The starting design was a 91-residue helical minibinder with no reliably predicted position on its target, a helix-turn-helix domain-containing protein from Bacillales. Nothing was tested at the bench: all structures and all effects on binding were computed predictions.

Target sequence: MSKQFRALAEEAAHKKSTCLDRGHYAPVPHDLFRRLIPIAREYDKGNVHMAALYTYLLAMVNGQPDNDRYMSAFPSVQRIADETGIGRNRIKPLCDVLEAVGLVKSAMDYTSNKRDKLYYPQYYSALTDEEIRANLDVLYGHSPESDLPNAL

Starting binder sequence: GLQPLLKEFRQLGAHLRQLGRKAIALVPYIDELFDQKSARGGNNSPAQEKELQDAIALYFATEAEKATVLDQAFAVYFQIFRAIAELIANS

Each mutant was made from, and compared with, the best design up to that point, called the baseline. The starting design served as the first baseline, and all changes were in the binder.

Y59F removed the hydroxyl from a tyrosine in helix 2, which had no assignable partners because the starting placement was uncertain. The mutant scored below the baseline and was set aside. It too lacked a dependable position on the target, so no contact could explain the drop.

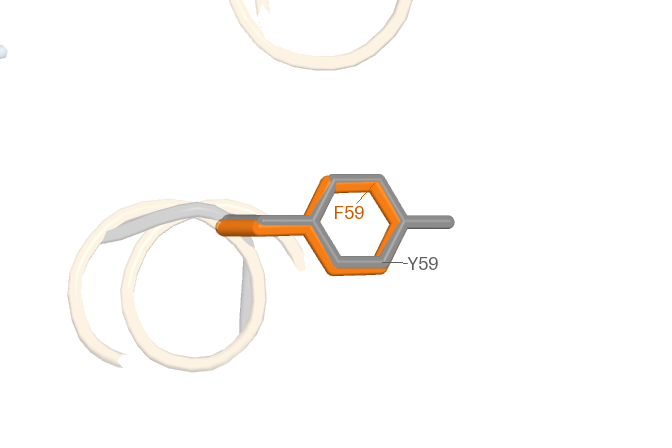
Y59F, with the old binder laid onto the new pose, the old side chain in gray and the new in orange; target residues, blue in close-ups, are too distant to be drawn here. Here and below, any dashes link polar atoms that lie close in one sampled model; some don't hold up in repeat predictions, and the text doesn't count them.

L16V shortened a leucine in helix 1, again without defined partners, to a β-branched valine. This mutant scored far above the baseline and replaced it. The binder now took a well-defined position, with V16 against target V138. A good fit between the two nonpolar side chains may have helped to settle it, although the contacts did not show why leucine had served less well.

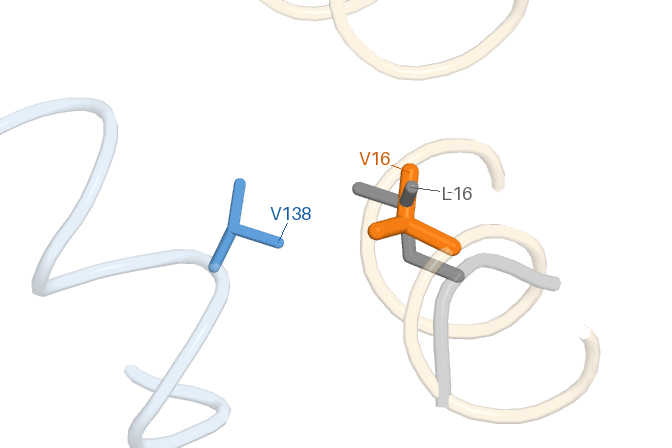
L16V beside target V138.

F78K put a lysine in helix 2, where the phenylalanine had lain against target E130 and E131. It scored above the baseline and was carried forward with L16V. K78 made only marginal contact with target E130, while binder F74 gained a contact with that glutamate. No salt bridge appeared in this model, but a flexible, positively charged side chain probably suited the two acidic neighbors better than a hydrophobic ring did.

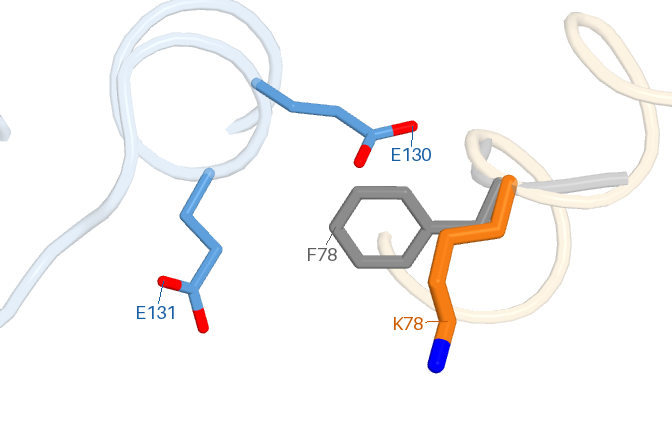
F78K with target E130 and E131.

F34Y/F81H/I84L altered both helices. In helix 1, F34 had touched target Y110, N113 and R115; in helix 2, F81 and I84 had both rested on target L148. The combination scored about level with the baseline and was not kept. Y34 retained its partners and added a hydrogen bond to the backbone of target Y110, H81 traded L148 for a hydrogen bond to target E130, and L84 stayed on L148. The new polar bonds may have merely offset lost packing and displaced water, but the individual effects were not separated.

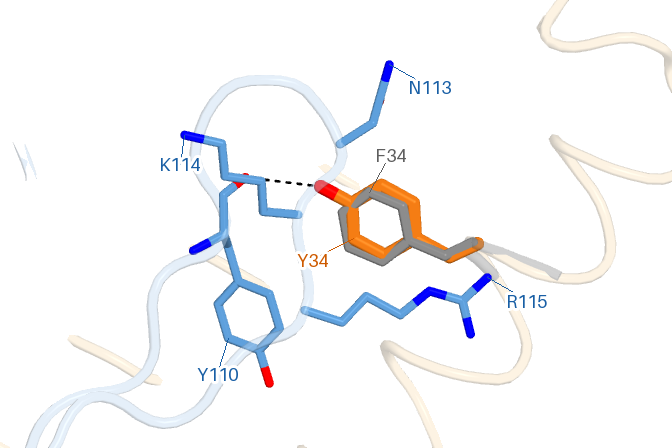
F34Y among target Y110, N113, K114 and R115.

F60D introduced an acid in place of a helix 2 ring that had contacted target M108 and Y110. The mutant scored neither clearly above nor below the baseline, which stayed in place. D60 had no persistent partner on the target, suggesting that the ring's packing had contributed little to predicted binding.

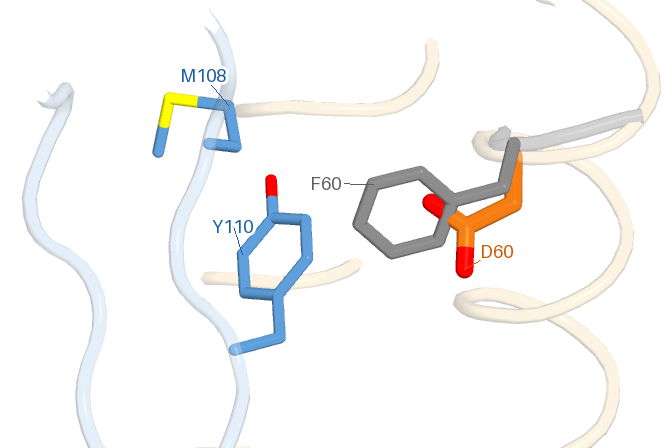
F60D near target M108 and Y110.

I24D/F74V/F81M changed three hydrophobic residues. I24, in helix 1, had leaned on target K92. In helix 2, F74 had touched target E130, E131 and A134, and F81 had touched target L148. Scoring above the baseline, this mutant took its place, and all three changes were carried forward.

D24 formed a salt bridge with target K92, V74 kept only the contact with A134, and M81 lay against target E130 and P144. Elsewhere, binder L2 reached target L148, binder F9 met target S143, and binder R10 formed a salt bridge with target E145, while binder Y77 lost its hydrogen bond to target D147. Pairing an acid with the lysine, withdrawing a ring from the glutamates and fitting a flexible methionine were all plausible benefits, but none could be credited alone.

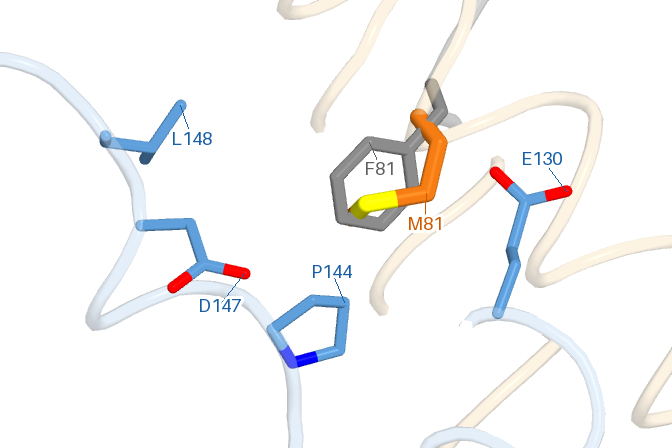
F81M with target E130, P144, D147 and L148.

D31N neutralized a helix 1 aspartate that had held target R115 through both a salt bridge and a backbone hydrogen bond. The result was about even with the baseline, so D31 was retained. N31 preserved the backbone bond without the salt bridge, which implied that this particular charge pair was dispensable.

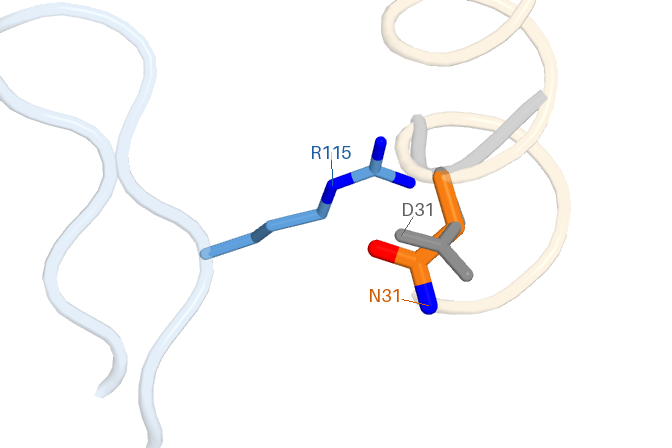
D31N beside target R115.

R10S/Y77F/M81Y combined one change in helix 1 with two in helix 2. R10 had paired with target E145, Y77 had spanned target E130, R133, A134, D137 and P144, and M81 had touched E130 and P144. The mutant scored on a par with the baseline and was not adopted. S10 made no lasting contact, and binder F9 left target S143. F77 kept all the tyrosine's partners, while Y81 lay against E130 and hydrogen-bonded to target D147. Either gains and losses balanced, or each was small.

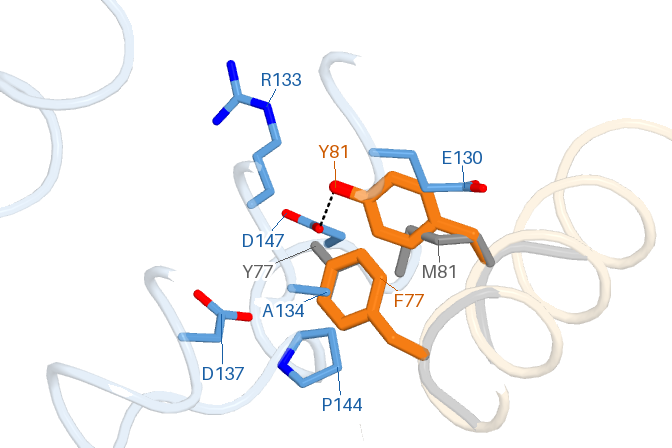
Y77F and M81Y with target E130, R133, A134, D137, P144 and D147.

In L2M/V27W/I84R, the helix 1 residues L2 and V27 had respectively contacted target L148 and grazed target Y110, while I84 of helix 2 had rested on target D147 and L148. The baseline stood, as the mutant scored much the same. M2 had no stable partner, W27 reached target M108, and R84 touched L148 without forming a salt bridge to D147. Binder F60 gained contact with M108, and binder I88 lost target P149. Added packing at one end of the site may have compensated for losses at the other.

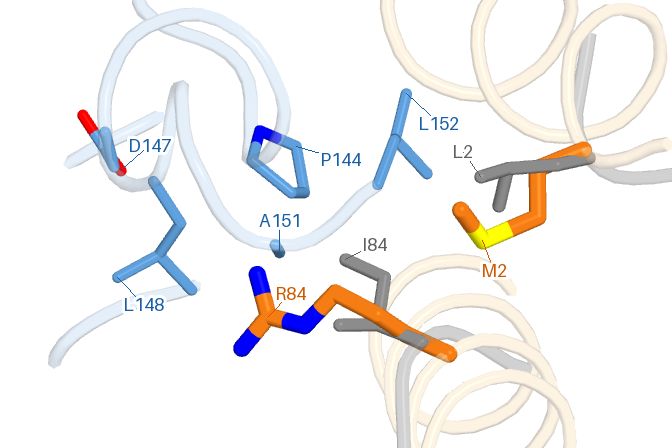
I84R and L2M near target P144, D147, L148, A151 and L152.

Y77F was then made alone, at the helix 2 tyrosine lying across target E130, R133, A134, D137 and P144. It scored about equal to the baseline and was left out. F77 covered the same residues, and binder K78 picked up a contact with target E130. The ring therefore appeared sufficient for this broad contact, with little contribution from the hydroxyl.

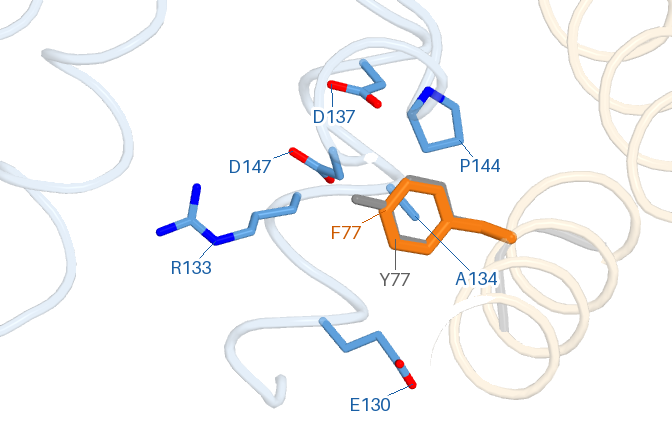
Y77F among target E130, R133, A134, D137, P144 and D147.

L70G removed a helix 2 side chain that had touched target V138. There was no appreciable shift above or below the baseline, and L70 stayed. G70 had no consistent target contact. Glycine usually costs both packing and helix stability, so the tolerance was notable; other binder residues around V138, including V16, may have supplied enough cover.

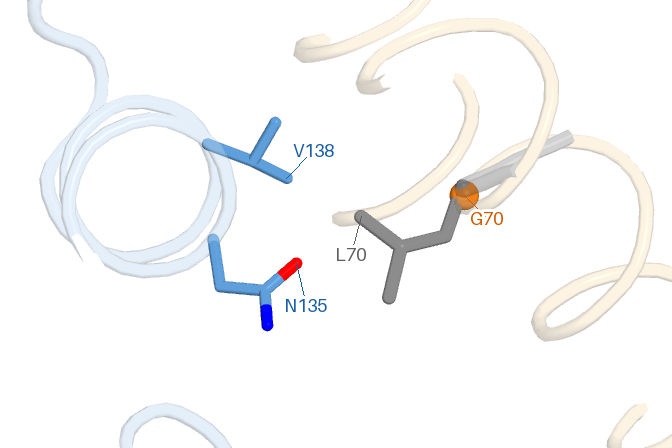
L70G near target N135 and V138.

I84M placed an unbranched side chain in helix 2, where isoleucine had met target D147 and L148. This mutant roughly matched the baseline and was not carried forward. M84 held only L148; binder R17 also lost contact with target G141, and binder Y77 with target D137. Like leucine and arginine in the combined mutants, methionine still reached L148, suggesting that the exact shape at this position mattered little.

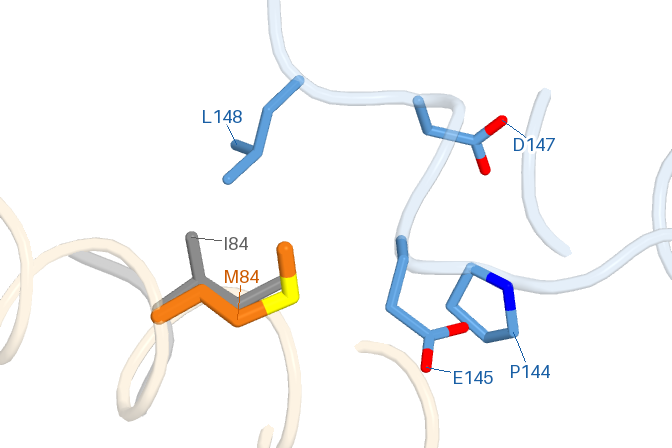
I84M with target P144, E145, D147 and L148.

Y59I exchanged an aromatic side chain for an aliphatic one at a helix 2 position that now lay against target M108 and Y110. It scored close to the baseline, which was retained. I59 only brushed Y110, binder K78 gained target E130, and binder F9 lost target S143. The tyrosine seemed unnecessary in this background, so the earlier drop with Y59F did not point to a general need for its hydroxyl.

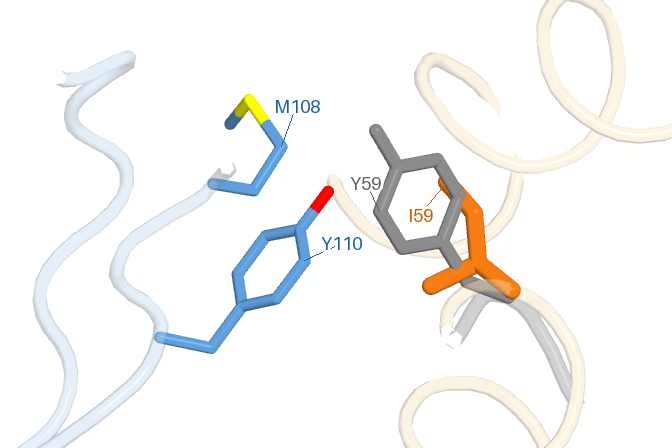
Y59I beside target M108 and Y110.

V16Y installed a large aromatic residue in helix 1, where valine had contacted target V138. The two designs scored about alike, and valine was kept. Y16 still lay on V138, while binder F60 gained target M108, binder L70 gained target N135, and binder F9 lost target S143. Because tyrosine was accommodated, at least in this background, small size alone was an unlikely explanation for valine's earlier advantage over leucine.

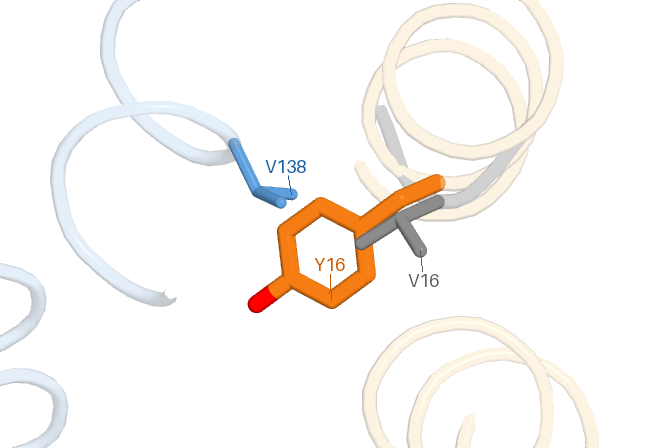
V16Y beside target V138.

L2Y replaced the leucine at the start of helix 1 that had rested on target L148. With the mutant scoring about level, the baseline remained. Y2 found no steady partner, and binder F9, Y77 and I88 lost their respective contacts with target S143, D137 and P149. These contacts apparently added little to predicted affinity.

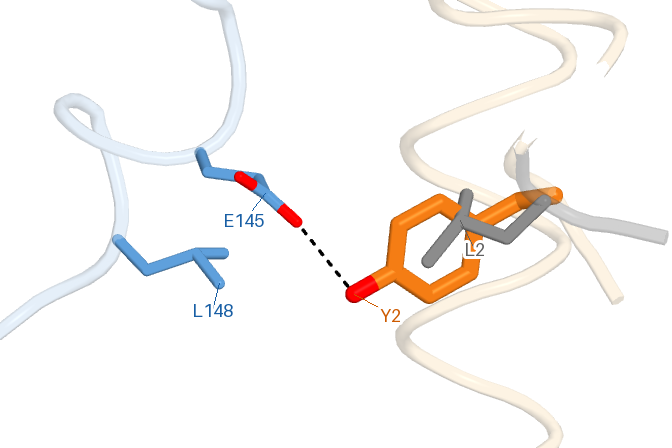
L2Y near target E145 and L148.

I56L moved the branch point of a helix 2 side chain that had touched target Y110. It scored essentially the same as the baseline and was not retained. L56 remained against Y110, although binder K37 lost its hydrogen bond to target N113. Either isomer seemed to offer the tyrosine an adequate nonpolar surface.

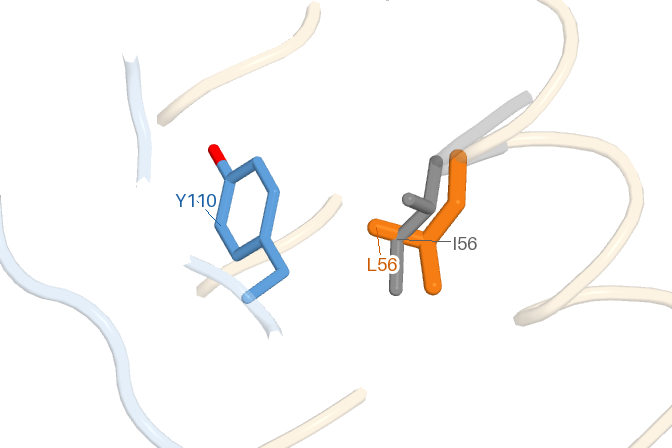
I56L beside target Y110.

R10K swapped one basic residue for another in helix 1, where arginine had formed a salt bridge with target E145. The outcome was a near tie with the baseline, and R10 stayed. K10 preserved the bridge and also touched target S143. Conserved charge could account for this, but the level result of the mutant containing R10S suggested that the position might simply be permissive.

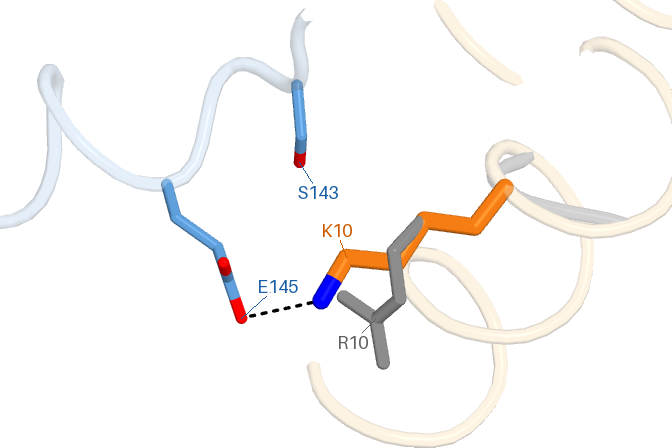
R10K with target S143 and E145.

R17Q removed the charge from a helix 1 residue that had hydrogen-bonded to the backbone of target V138 and lain against target G141. The mutant scored in line with the baseline and did not replace it. Q17 bonded to the backbones of both target V138 and L139, while binder I88 lost target P149. A neutral hydrogen-bonding side chain thus appeared able to stand in for arginine.

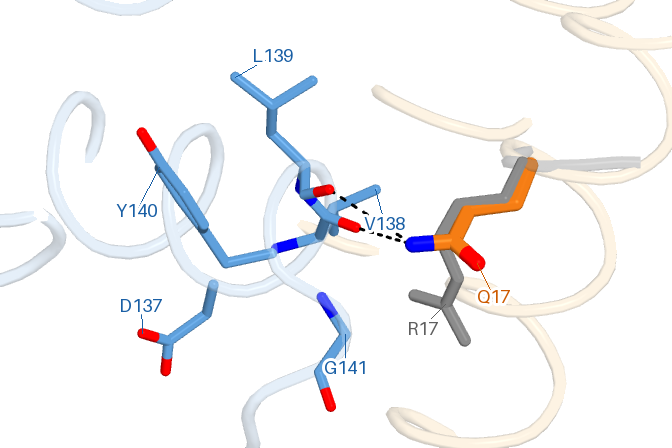
R17Q with target D137, V138, L139, Y140 and G141.

The best design overall was L16V/I24D/F74V/F78K/F81M. It scored far above the starting design and had a confidently predicted interface.

Final binder sequence: GLQPLLKEFRQLGAHVRQLGRKADALVPYIDELFDQKSARGGNNSPAQEKELQDAIALYFATEAEKATVLDQAVAVYKQIMRAIAELIANS

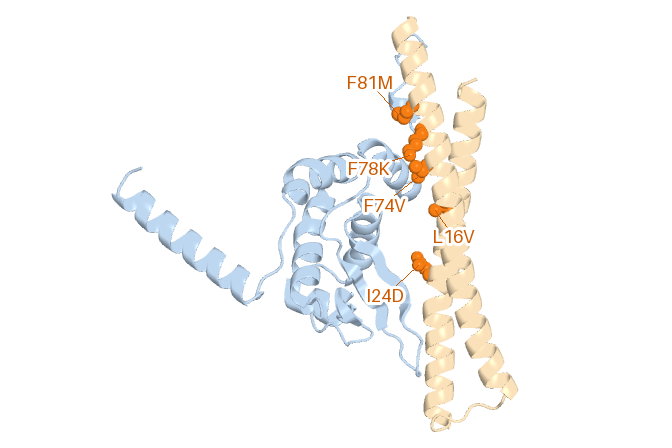
The whole final complex, with the target in pale blue, the binder in pale orange and the side chains that differ from the start as orange spheres.

Taken together, the predictions favored a binder that laid nonpolar side chains along the target helix bearing A134 and V138 and onward to P144. Binder V16 met target V138 and gave the largest gain, although tyrosine later did about as well there. Binder F9 and Y77 made broad aromatic contacts, with phenylalanine equally acceptable at 77, and either arginine or glutamine at 17 could hydrogen-bond to the target backbone. A small hydrophobic residue at binder position 74 and methionine at 81 were favored as part of a group with D24. F9 was never changed, so its role rested on the modelled structure alone.

Around this patch, the predictions favored complementary charges: an acid at binder position 24 facing target K92, and lysine at 78, which formed a salt bridge with target E131 in the final model. In a second patch, binder I30, F34, I56, Y59 and F60 surrounded target Y110, and binder D31 and D35 paired with target R115. Once the binder had a defined position, single changes at 31, 56, 59 and 60 made little difference, as did those at 2, 10, 70 and 84 elsewhere.

The features to avoid, on these predictions, were leucine at binder position 16, phenylalanine at 78 beside the target's glutamates and, less certainly, the hydrophobic combination of I24, F74 and F81. Extra hydrogen bonds or bulk at the tolerant positions brought no clear gain in predicted binding. The better designs combined nonpolar packing on target V138, A134 and P144 with opposite charges facing target K92 and E131.